Client: An isoleucine on one strand of my target meets side chains from both CDR1 and CDR3 of my nanobody. The target is a Roadblock/LAMTOR2 domain-containing protein from Prostigmata.

Target sequence: MNKFPPTMSLSEELRRDLNHLINTTEGLQAILITDRDGIPIIKATTDRPPELSLKPNFLLSTGIACEQASKLGSGRCKTITCLYDTFQIIHFNHQPIMITLIASEEANTGFLLSLESQFDPILSPLKKIVHVK

Starting nanobody: QVQLVESGGGLVQAGGSLRLSCAASGSISDLHFMGWYRQAPGKQREVVATSTTGFEPGYADSVKGRFTISRDNDKNTVDLQMNNLKPEDTADYYCRALEFVSSYGLANYWGQGTQVTVSS

Predicted structure:
Amino acid sequence: MNKFPPTMSLSEELRRDLNHLINTTEGLQAILITDRDGIPIIKATTDRPPELSLKPNFLLSTGIACEQASKLGSGRCKTITCLYDTFQIIHFNHQPIMITLIASEEANTGFLLSLESQFDPILSPLKKIVHVK
Amino acid sequence: QVQLVESGGGLVQAGGSLRLSCAASGSISDLHFMGWYRQAPGKQREVVATSTTGFEPGYADSVKGRFTISRDNDKNTVDLQMNNLKPEDTADYYCRALEFVSSYGLANYWGQGTQVTVSS
């Protein structure tokens, strides 16, 4: 990774790393990173973004999905995979951060799931959410 | 360190309008998100409207078409225009901001809130 210019913001640095993941993963169309409330922190998409990645209300609902799944009596839900007719979605629950992948229906689901560990270096700075006041 | 100050709350008749404003001041580096939440008595806090760098505005389903968020990145302000107000919009409204900080973290800020009461 090249050394960042002095004026590059952390959000630009993070987006660059996410774009690299998209460019190297067949079928991956979007990576969305949100907080607990579904507030988008950053996104990376292909040149033709999937419609869901443009819909803020989809992102607002991601935390709700994981919270409801955690009420099934088996502890905290770590991952939700949704397979639709024309695309698939994976939510990784890394409280206080949520990671959402949107991929083509033909993408290898197992490979997409294996990407979870590659987010650790990208997300470590973001997990330090500080309450000021 | 960032301070958030809300203004514009008050009492209004159903069908009326209010404009909330939130100003961020202090040492601001990269203010990624500003938005509005509300909490009605006996209810959980909910997201009302969001303004995030690189995203279109987001709105709760219950306020779509009636509320409009606008953000001024030069002034670090976010406003919420609330039209056609209903009694169910009665709540404490809170401004929230997220800042990217140079230490690779996110700083989370809340205002003290402003009360909106919509009478029938």

Consultant: That is the target's Ile41, numbering each chain sequentially rather than by an antibody scheme. All structures and binding changes here come from a computer model's assessment of predicted interfaces, not from measurement.

Nearby, the binder's Phe33 and Val47 rest on target Ile39, while its Arg96 forms salt bridges with target Asp35 and Asp37. Binder Leu106 and Asn108 pair backbone to backbone with the target's tail at Val130 and Val132. Each round is compared with the parent sequence, the best design so far.

Client: What does p.Thr52Asp do in the first round?

Consultant: Thr52, in CDR2, lies against target Pro40. The mutant scores far below the parent sequence and has no reliable docking. Pressing a carboxylate against a proline ring probably costs water contacts that nothing replaces.

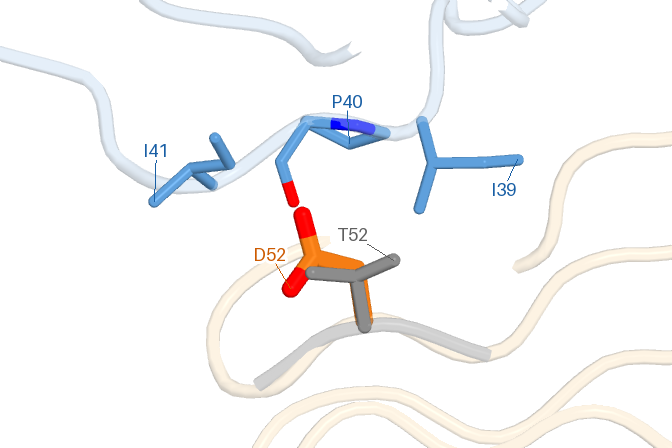
Close-up of p.Thr52Asp laid onto the parent's pose by target Ile39, Pro40 and Ile41, with the old side chain gray, the new orange and target residues blue. Only one of the repeated predictions is pictured each time, with dashes for its possible hydrogen bonds; the text counts only contacts that most of the models share.

Client: And p.Gly58Gln/p.Tyr104Leu/p.Tyr109Glu?

Consultant: Gly58 grazes target Pro56 and Asn57, Tyr104 leans on target Leu10 and Pro125, and Tyr109 covers target Val132. The combination is predicted to be harmful. Gln58 reaches the target's Pro56 and Leu59, but Leu104 only brushes the surface and Glu109 makes no lasting contact. Lost aromatic packing may outweigh the gain, though no mutation is isolated.

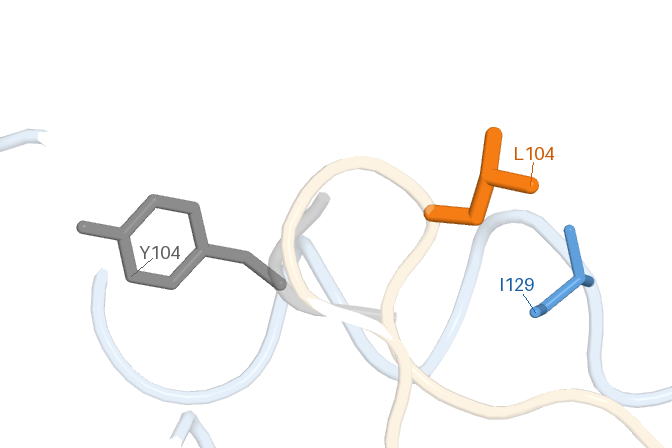
The p.Tyr104Leu site near target Ile129, with the old binder laid onto the new pose.

Client: How about p.Gly58Phe/p.Phe100Tyr/p.Tyr109Phe?

Consultant: Gly58 and Tyr109 sit as before, and Phe100, in CDR3, touches target Ser11 and Ile41. This variant falls far below the parent sequence, and the model cannot place it with confidence. A ring replacing glycine could crowd the interface, or the added hydroxyl could suit its surroundings poorly.

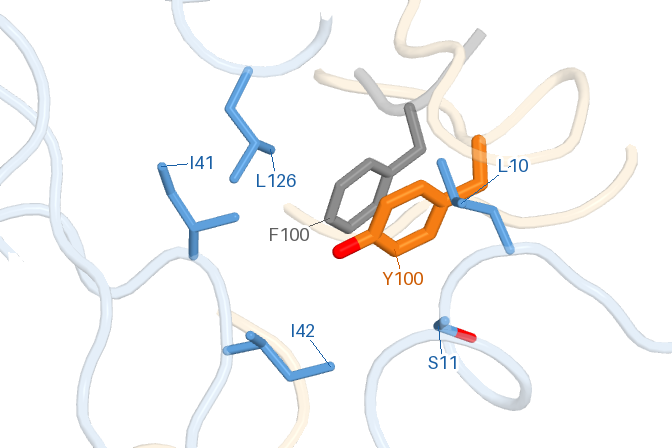
The p.Phe100Tyr site among target Leu10, Ser11, Ile41, Ile42 and Leu126.

Client: What if the set is p.Thr50Ala/p.Leu98Ile/p.Phe100Tyr?

Consultant: Besides Phe100, this alters Thr50, which skims target Ile39 and Leu60, and Leu98, which skims target Asp35 and Ile39. It is predicted to be very harmful, with no dependable pose. Both sets containing Tyr100 fare badly, hinting that a hydroxyl is unwelcome among the target's aliphatic side chains, but the accompanying mutations could be responsible.

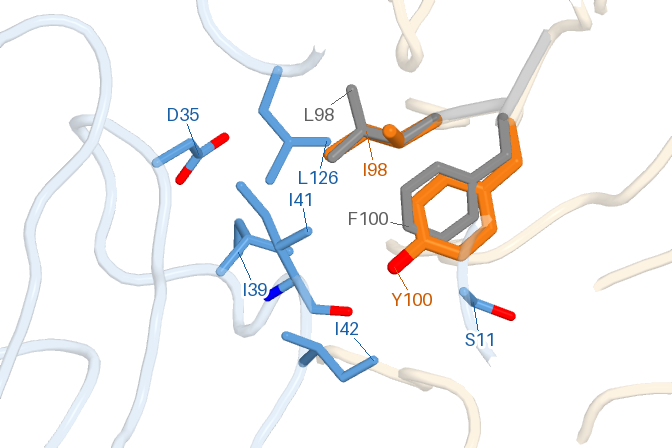
Close-up of p.Phe100Tyr and p.Leu98Ile laid onto the parent's pose, near target Asp35, Ile39, Ile41 and Leu126.

Client: What happens with p.Phe100Trp alone?

Consultant: The ring that meets target Ser11 and Ile41 becomes larger. The mutant scores above the parent sequence and takes its place. Trp100 keeps both contacts and adds target Leu10 and Leu126, while the binder's Thr50 settles against target Ile39. The indole seems to fill a hydrophobic hollow that phenylalanine only partly occupies.

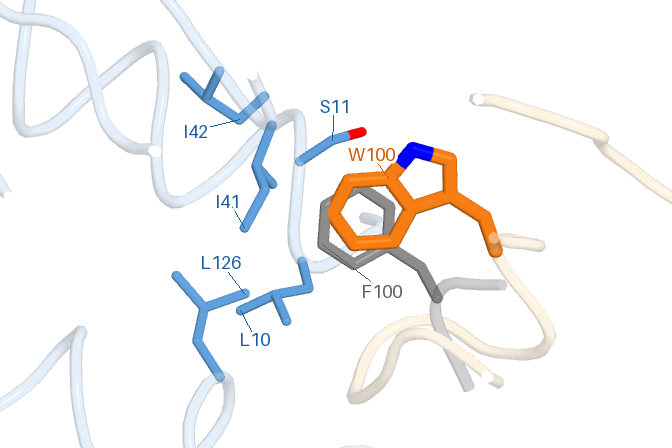
The p.Phe100Trp site with target Leu10, Ser11, Ile41, Ile42 and Leu126.

Client: Next is p.Leu106His.

Consultant: Leu106 nestles against target Ile41 and Ile129. Its replacement scores far below the Trp100 parent sequence, and no convincing complex emerges. A flat, polar imidazole is probably a poor substitute for leucine between two isoleucines.

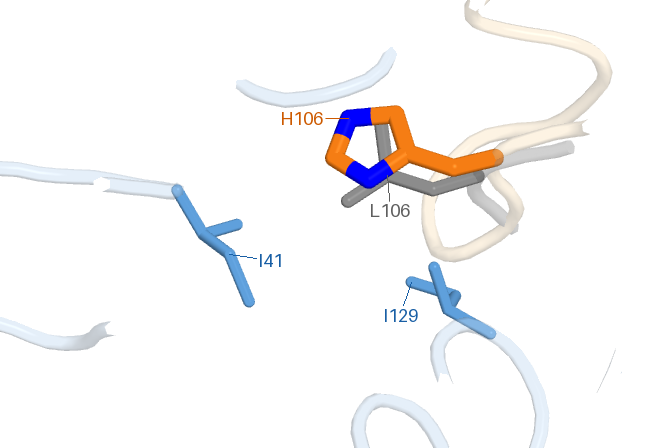
The p.Leu106His site beside target Ile41 and Ile129.

Client: And p.Tyr109Thr?

Consultant: Tyr109 rests on target Val132, at the end of the site. The swap is predicted to be harmless, scoring about level with the parent sequence, which stays. Thr109 has no persistent contact, so the ring's packing apparently contributes little.

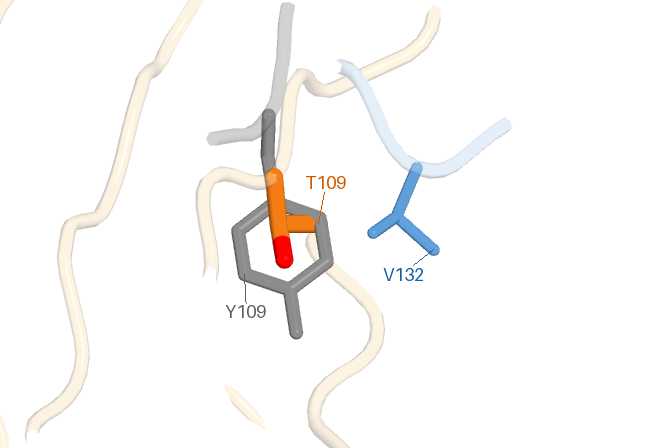
The p.Tyr109Thr site next to target Val132.

Client: Where does p.Gly54Pro land?

Consultant: Gly54, in CDR2, only just reaches target Lys43. The variant lands far below the parent sequence. Pro54 holds no stable contact, but losing so faint a touch hardly explains the result. Proline may forbid a backbone shape that the loop needs.

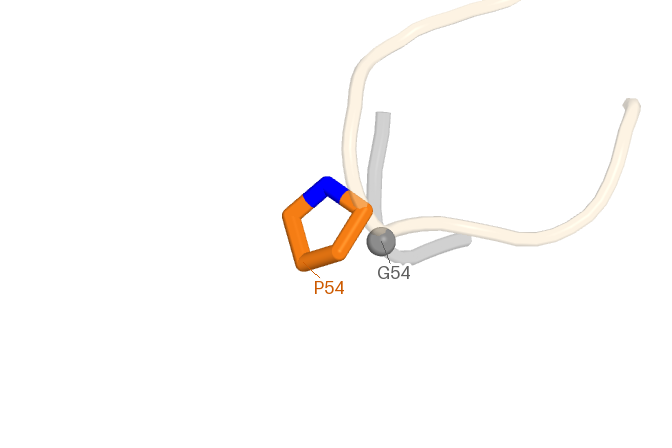
The p.Gly54Pro site, with no target residue close enough to be drawn.

Client: What about p.Phe33Leu/p.Phe55Leu/p.Tyr104Phe?

Consultant: Phe33 sits on target Ile39, and Phe55 spans target Pro40, Lys43 and Leu59. Tyr104 now only grazes target Leu10 and Pro125. Together the mutations are predicted to be severely harmful, leaving the docking uncertain. Shrinking two rings plausibly removes too much packing, though the blame cannot be divided.

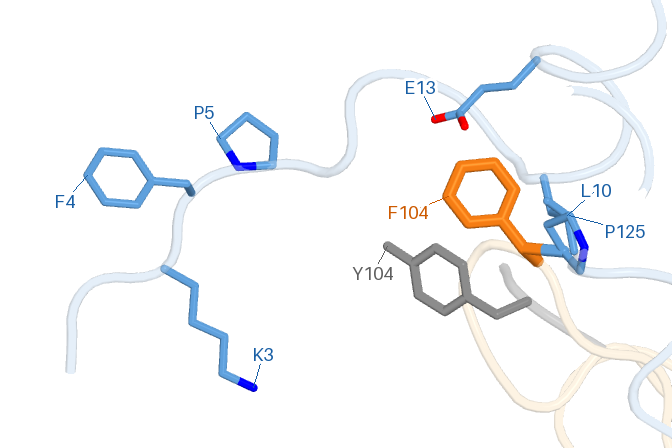
The p.Tyr104Phe site near target Phe4, Pro5, Leu10 and Pro125.

Client: Then p.Ser102Glu?

Consultant: Ser102, in CDR3, has no regular partner on the target. Glutamate is predicted to be helpful and joins Trp100 in the parent sequence. Glu102 has no regular partner in this prediction either, so the contacts do not explain the gain.

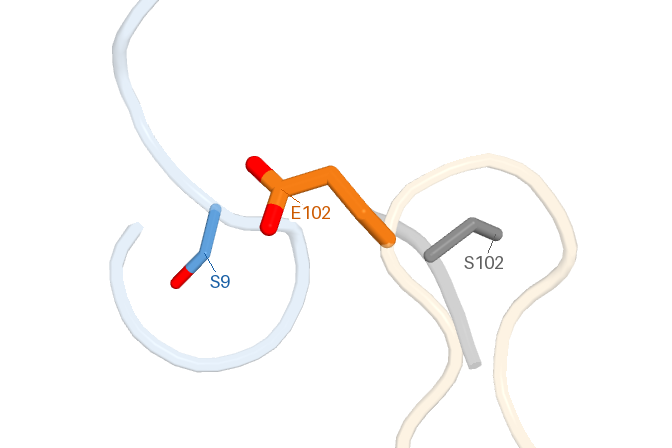
The p.Ser102Glu site near target Ser9.

Client: How does p.Phe33Gln fare?

Consultant: This replaces the CDR1 ring lying on target Ile39. It scores far below the parent sequence, with no trustworthy placement. A flexible, polar amide probably cannot cover that isoleucine as the ring does. The earlier set containing Leu33 is also consistent with a need for the ring.

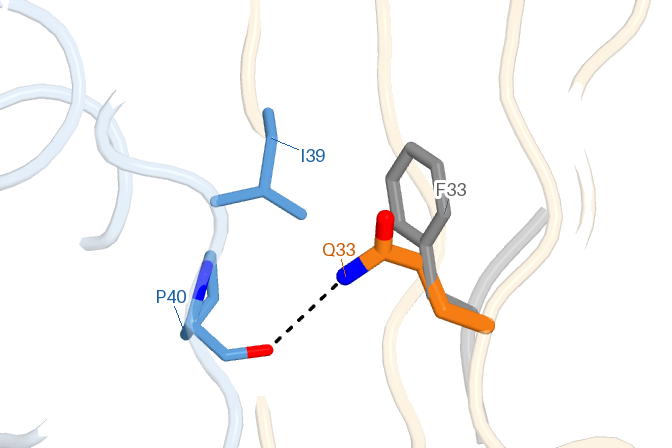
The p.Phe33Gln site by target Ile39 and Pro40.

Client: And p.His32Asn/p.Thr53Ile/p.Asn108Asp?

Consultant: His32 touches target Ile41 and hydrogen-bonds to the backbone there and at Pro40. Thr53 has no steady partner, and Asn108 pairs with the backbone of target Val130 and Val132. The trio scores far above the parent sequence, and all three are carried forward.

Asn32 keeps the bond to target Ile41, and Ile53 stays free. Asp108 retains the backbone pairing, packs against target Ile129 and His131, and hydrogen-bonds to that histidine. Elsewhere, the binder's Tyr37 and Val47 close onto target Ile39, and its Thr52 bonds to the backbone of target Pro40. The nanobody may seat more snugly, but no single mutation can take the credit.

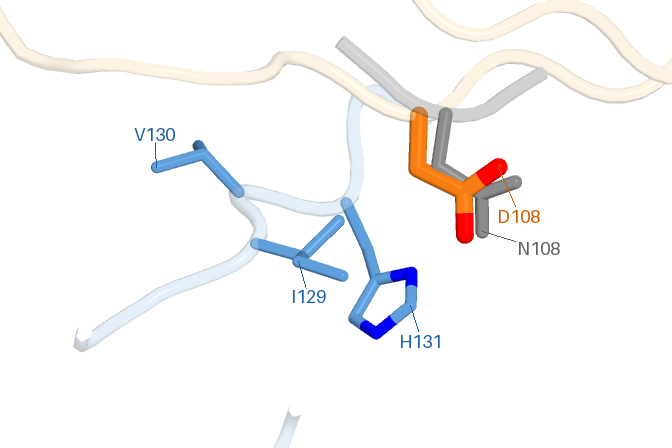
The p.Asn108Asp site with target Ile129, Val130 and His131.

Client: What does p.Phe55Leu do by itself?

Consultant: Phe55 now lies across target Pro40, Ile41, Ile42 and Lys43. The mutation is predicted to be very harmful. Leu55 reaches only the proline, and the binder's Thr52 loses its packing on target Ile41. Hydrophobicity alone seems insufficient where a broad ring can cover the strand.

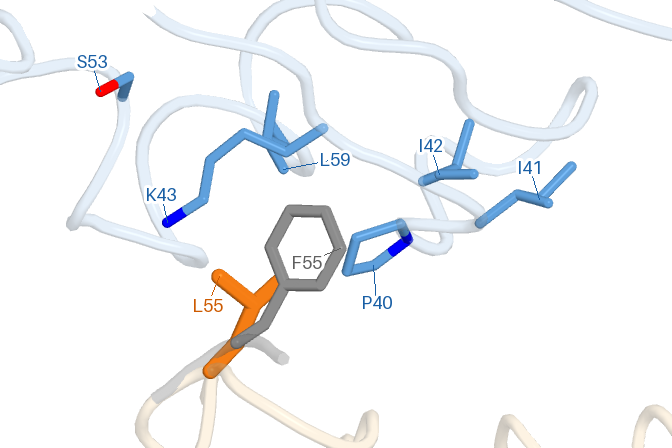
The p.Phe55Leu site with target Pro40, Ile41, Ile42, Lys43 and Leu59.

Client: And p.Asp108Leu?

Consultant: Asp108 holds the target's tail through backbone pairing, packing and the bond to His131. With leucine, the design scores below the parent sequence. The pairing and packing survive, but the histidine bond goes. The binder's Phe55 and Glu56 also lose contact with target Ile41 and Pro56, respectively. A polar side chain probably suits this spot because it can bond to the histidine, as the starting design's asparagine also does.

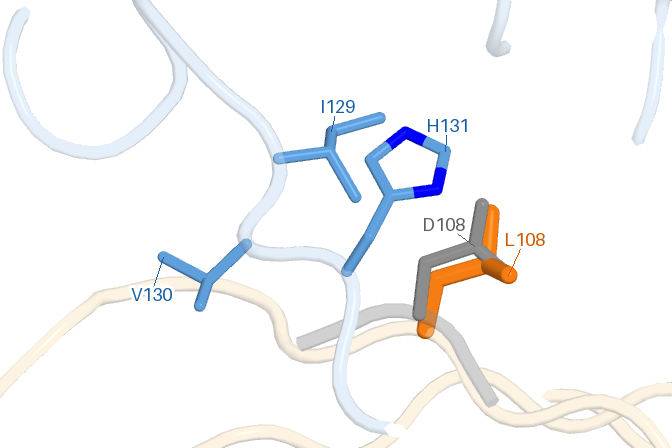
The p.Asp108Leu site beside target Ile129, Val130 and His131.

Client: How about p.Asn32Tyr?

Consultant: Asn32 hydrogen-bonds to the backbone of target Ile41. Tyrosine puts the design far below the parent sequence. Tyr32 bonds to the backbone of target Pro40 instead. The binder's Tyr37 and Val47 leave target Ile39, and its Thr52 loses its backbone bond. Binder Val47 picks up target Asp37, and binder Phe55 picks up target Leu54 and Pro56. This suggests that the long ring pushes the nanobody into a poorer position.

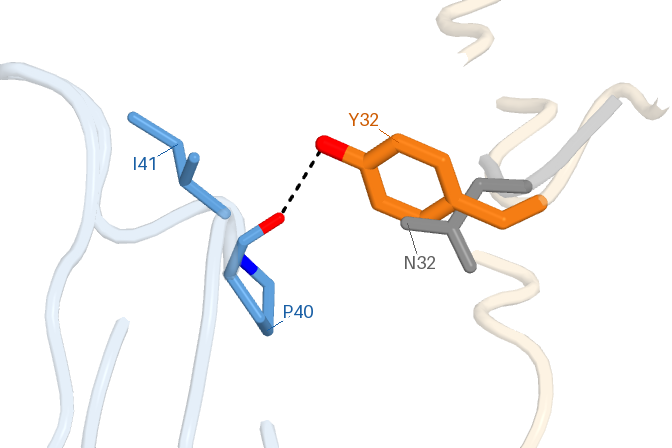
The p.Asn32Tyr site by target Pro40 and Ile41, with the old binder laid onto the new pose.

Client: What of p.Trp100Phe/p.Tyr104Trp/p.Gly105Asp?

Consultant: Trp100 now contacts target Leu10, Ser11, Leu14, Ile41, Ile42 and Leu126. Tyr104 rests on target Val130, and Gly105 brushes target Leu10 and Pro125. The set is predicted to be harmful.

Phe100 retains only target Ser11, Ile41 and Leu126. Trp104 reaches target Leu10 and Pro125, and Asp105 meets target Lys128 and Val130. The binder's Asp30 gains a hydrogen bond to target Ser11, but its Phe55 leaves target Ile41, and its Glu102 loses contacts with target Ser9 and Leu10 that it makes in this parent. Underfilling the hollow is a likely cause, given the earlier p.Phe100Trp result, though the other mutations may contribute.

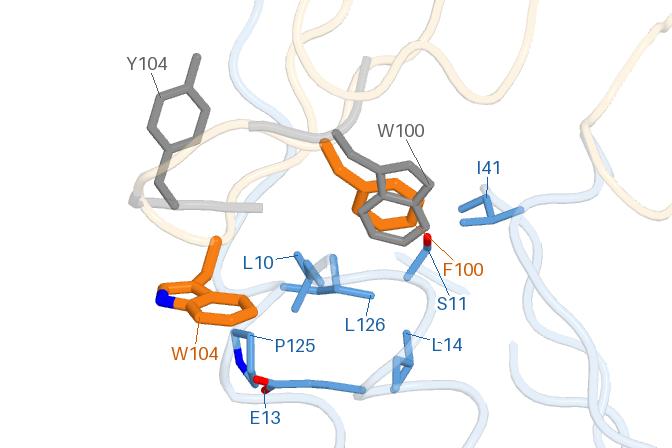
Close-up of p.Trp100Phe and p.Tyr104Trp among target Leu10, Ser11, Leu14, Ile41, Pro125 and Leu126.

Client: Which design comes out best overall?

Consultant: The one carrying p.His32Asn/p.Thr53Ile/p.Phe100Trp/p.Ser102Glu/p.Asn108Asp. It scores far above the starting nanobody, and its interface is predicted with confidence.

Final sequence: QVQLVESGGGLVQAGGSLRLSCAASGSISDLNFMGWYRQAPGKQREVVATSTIGFEPGYADSVKGRFTISRDNDKNTVDLQMNNLKPEDTADYYCRALEWVESYGLADYWGQGTQVTVSS

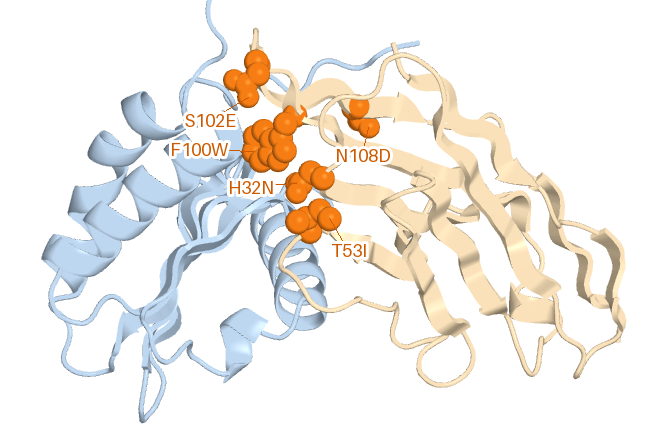
The whole final complex, target pale blue and binder pale orange, with side chains that differ from the start as orange spheres.

Client: So what does this target want from a binder?

Consultant: The predictions favor hydrophobic cover around the target's Ile39 to Lys43. On the binder, that means tryptophan at 100 for the hollow by target Leu10, Ile41 and Leu126, phenylalanines at 33 and 55, and leucine at 106.

They also favor compact polar groups on the binder: Asn32 and Thr52 for the target's backbone, and Asp108 for target His131, alongside backbone pairing with the tail. Binder Glu102 is favored for less clear reasons, while its Tyr109 appears dispensable. Binder Arg96 and Tyr37 engage the target's aspartates, though neither is varied here.

By these predictions, the changes to avoid are polar replacements at binder positions 33 and 106, aspartate at 52, proline at 54, leucine at 55 or 108, and tyrosine at 32 and possibly 100.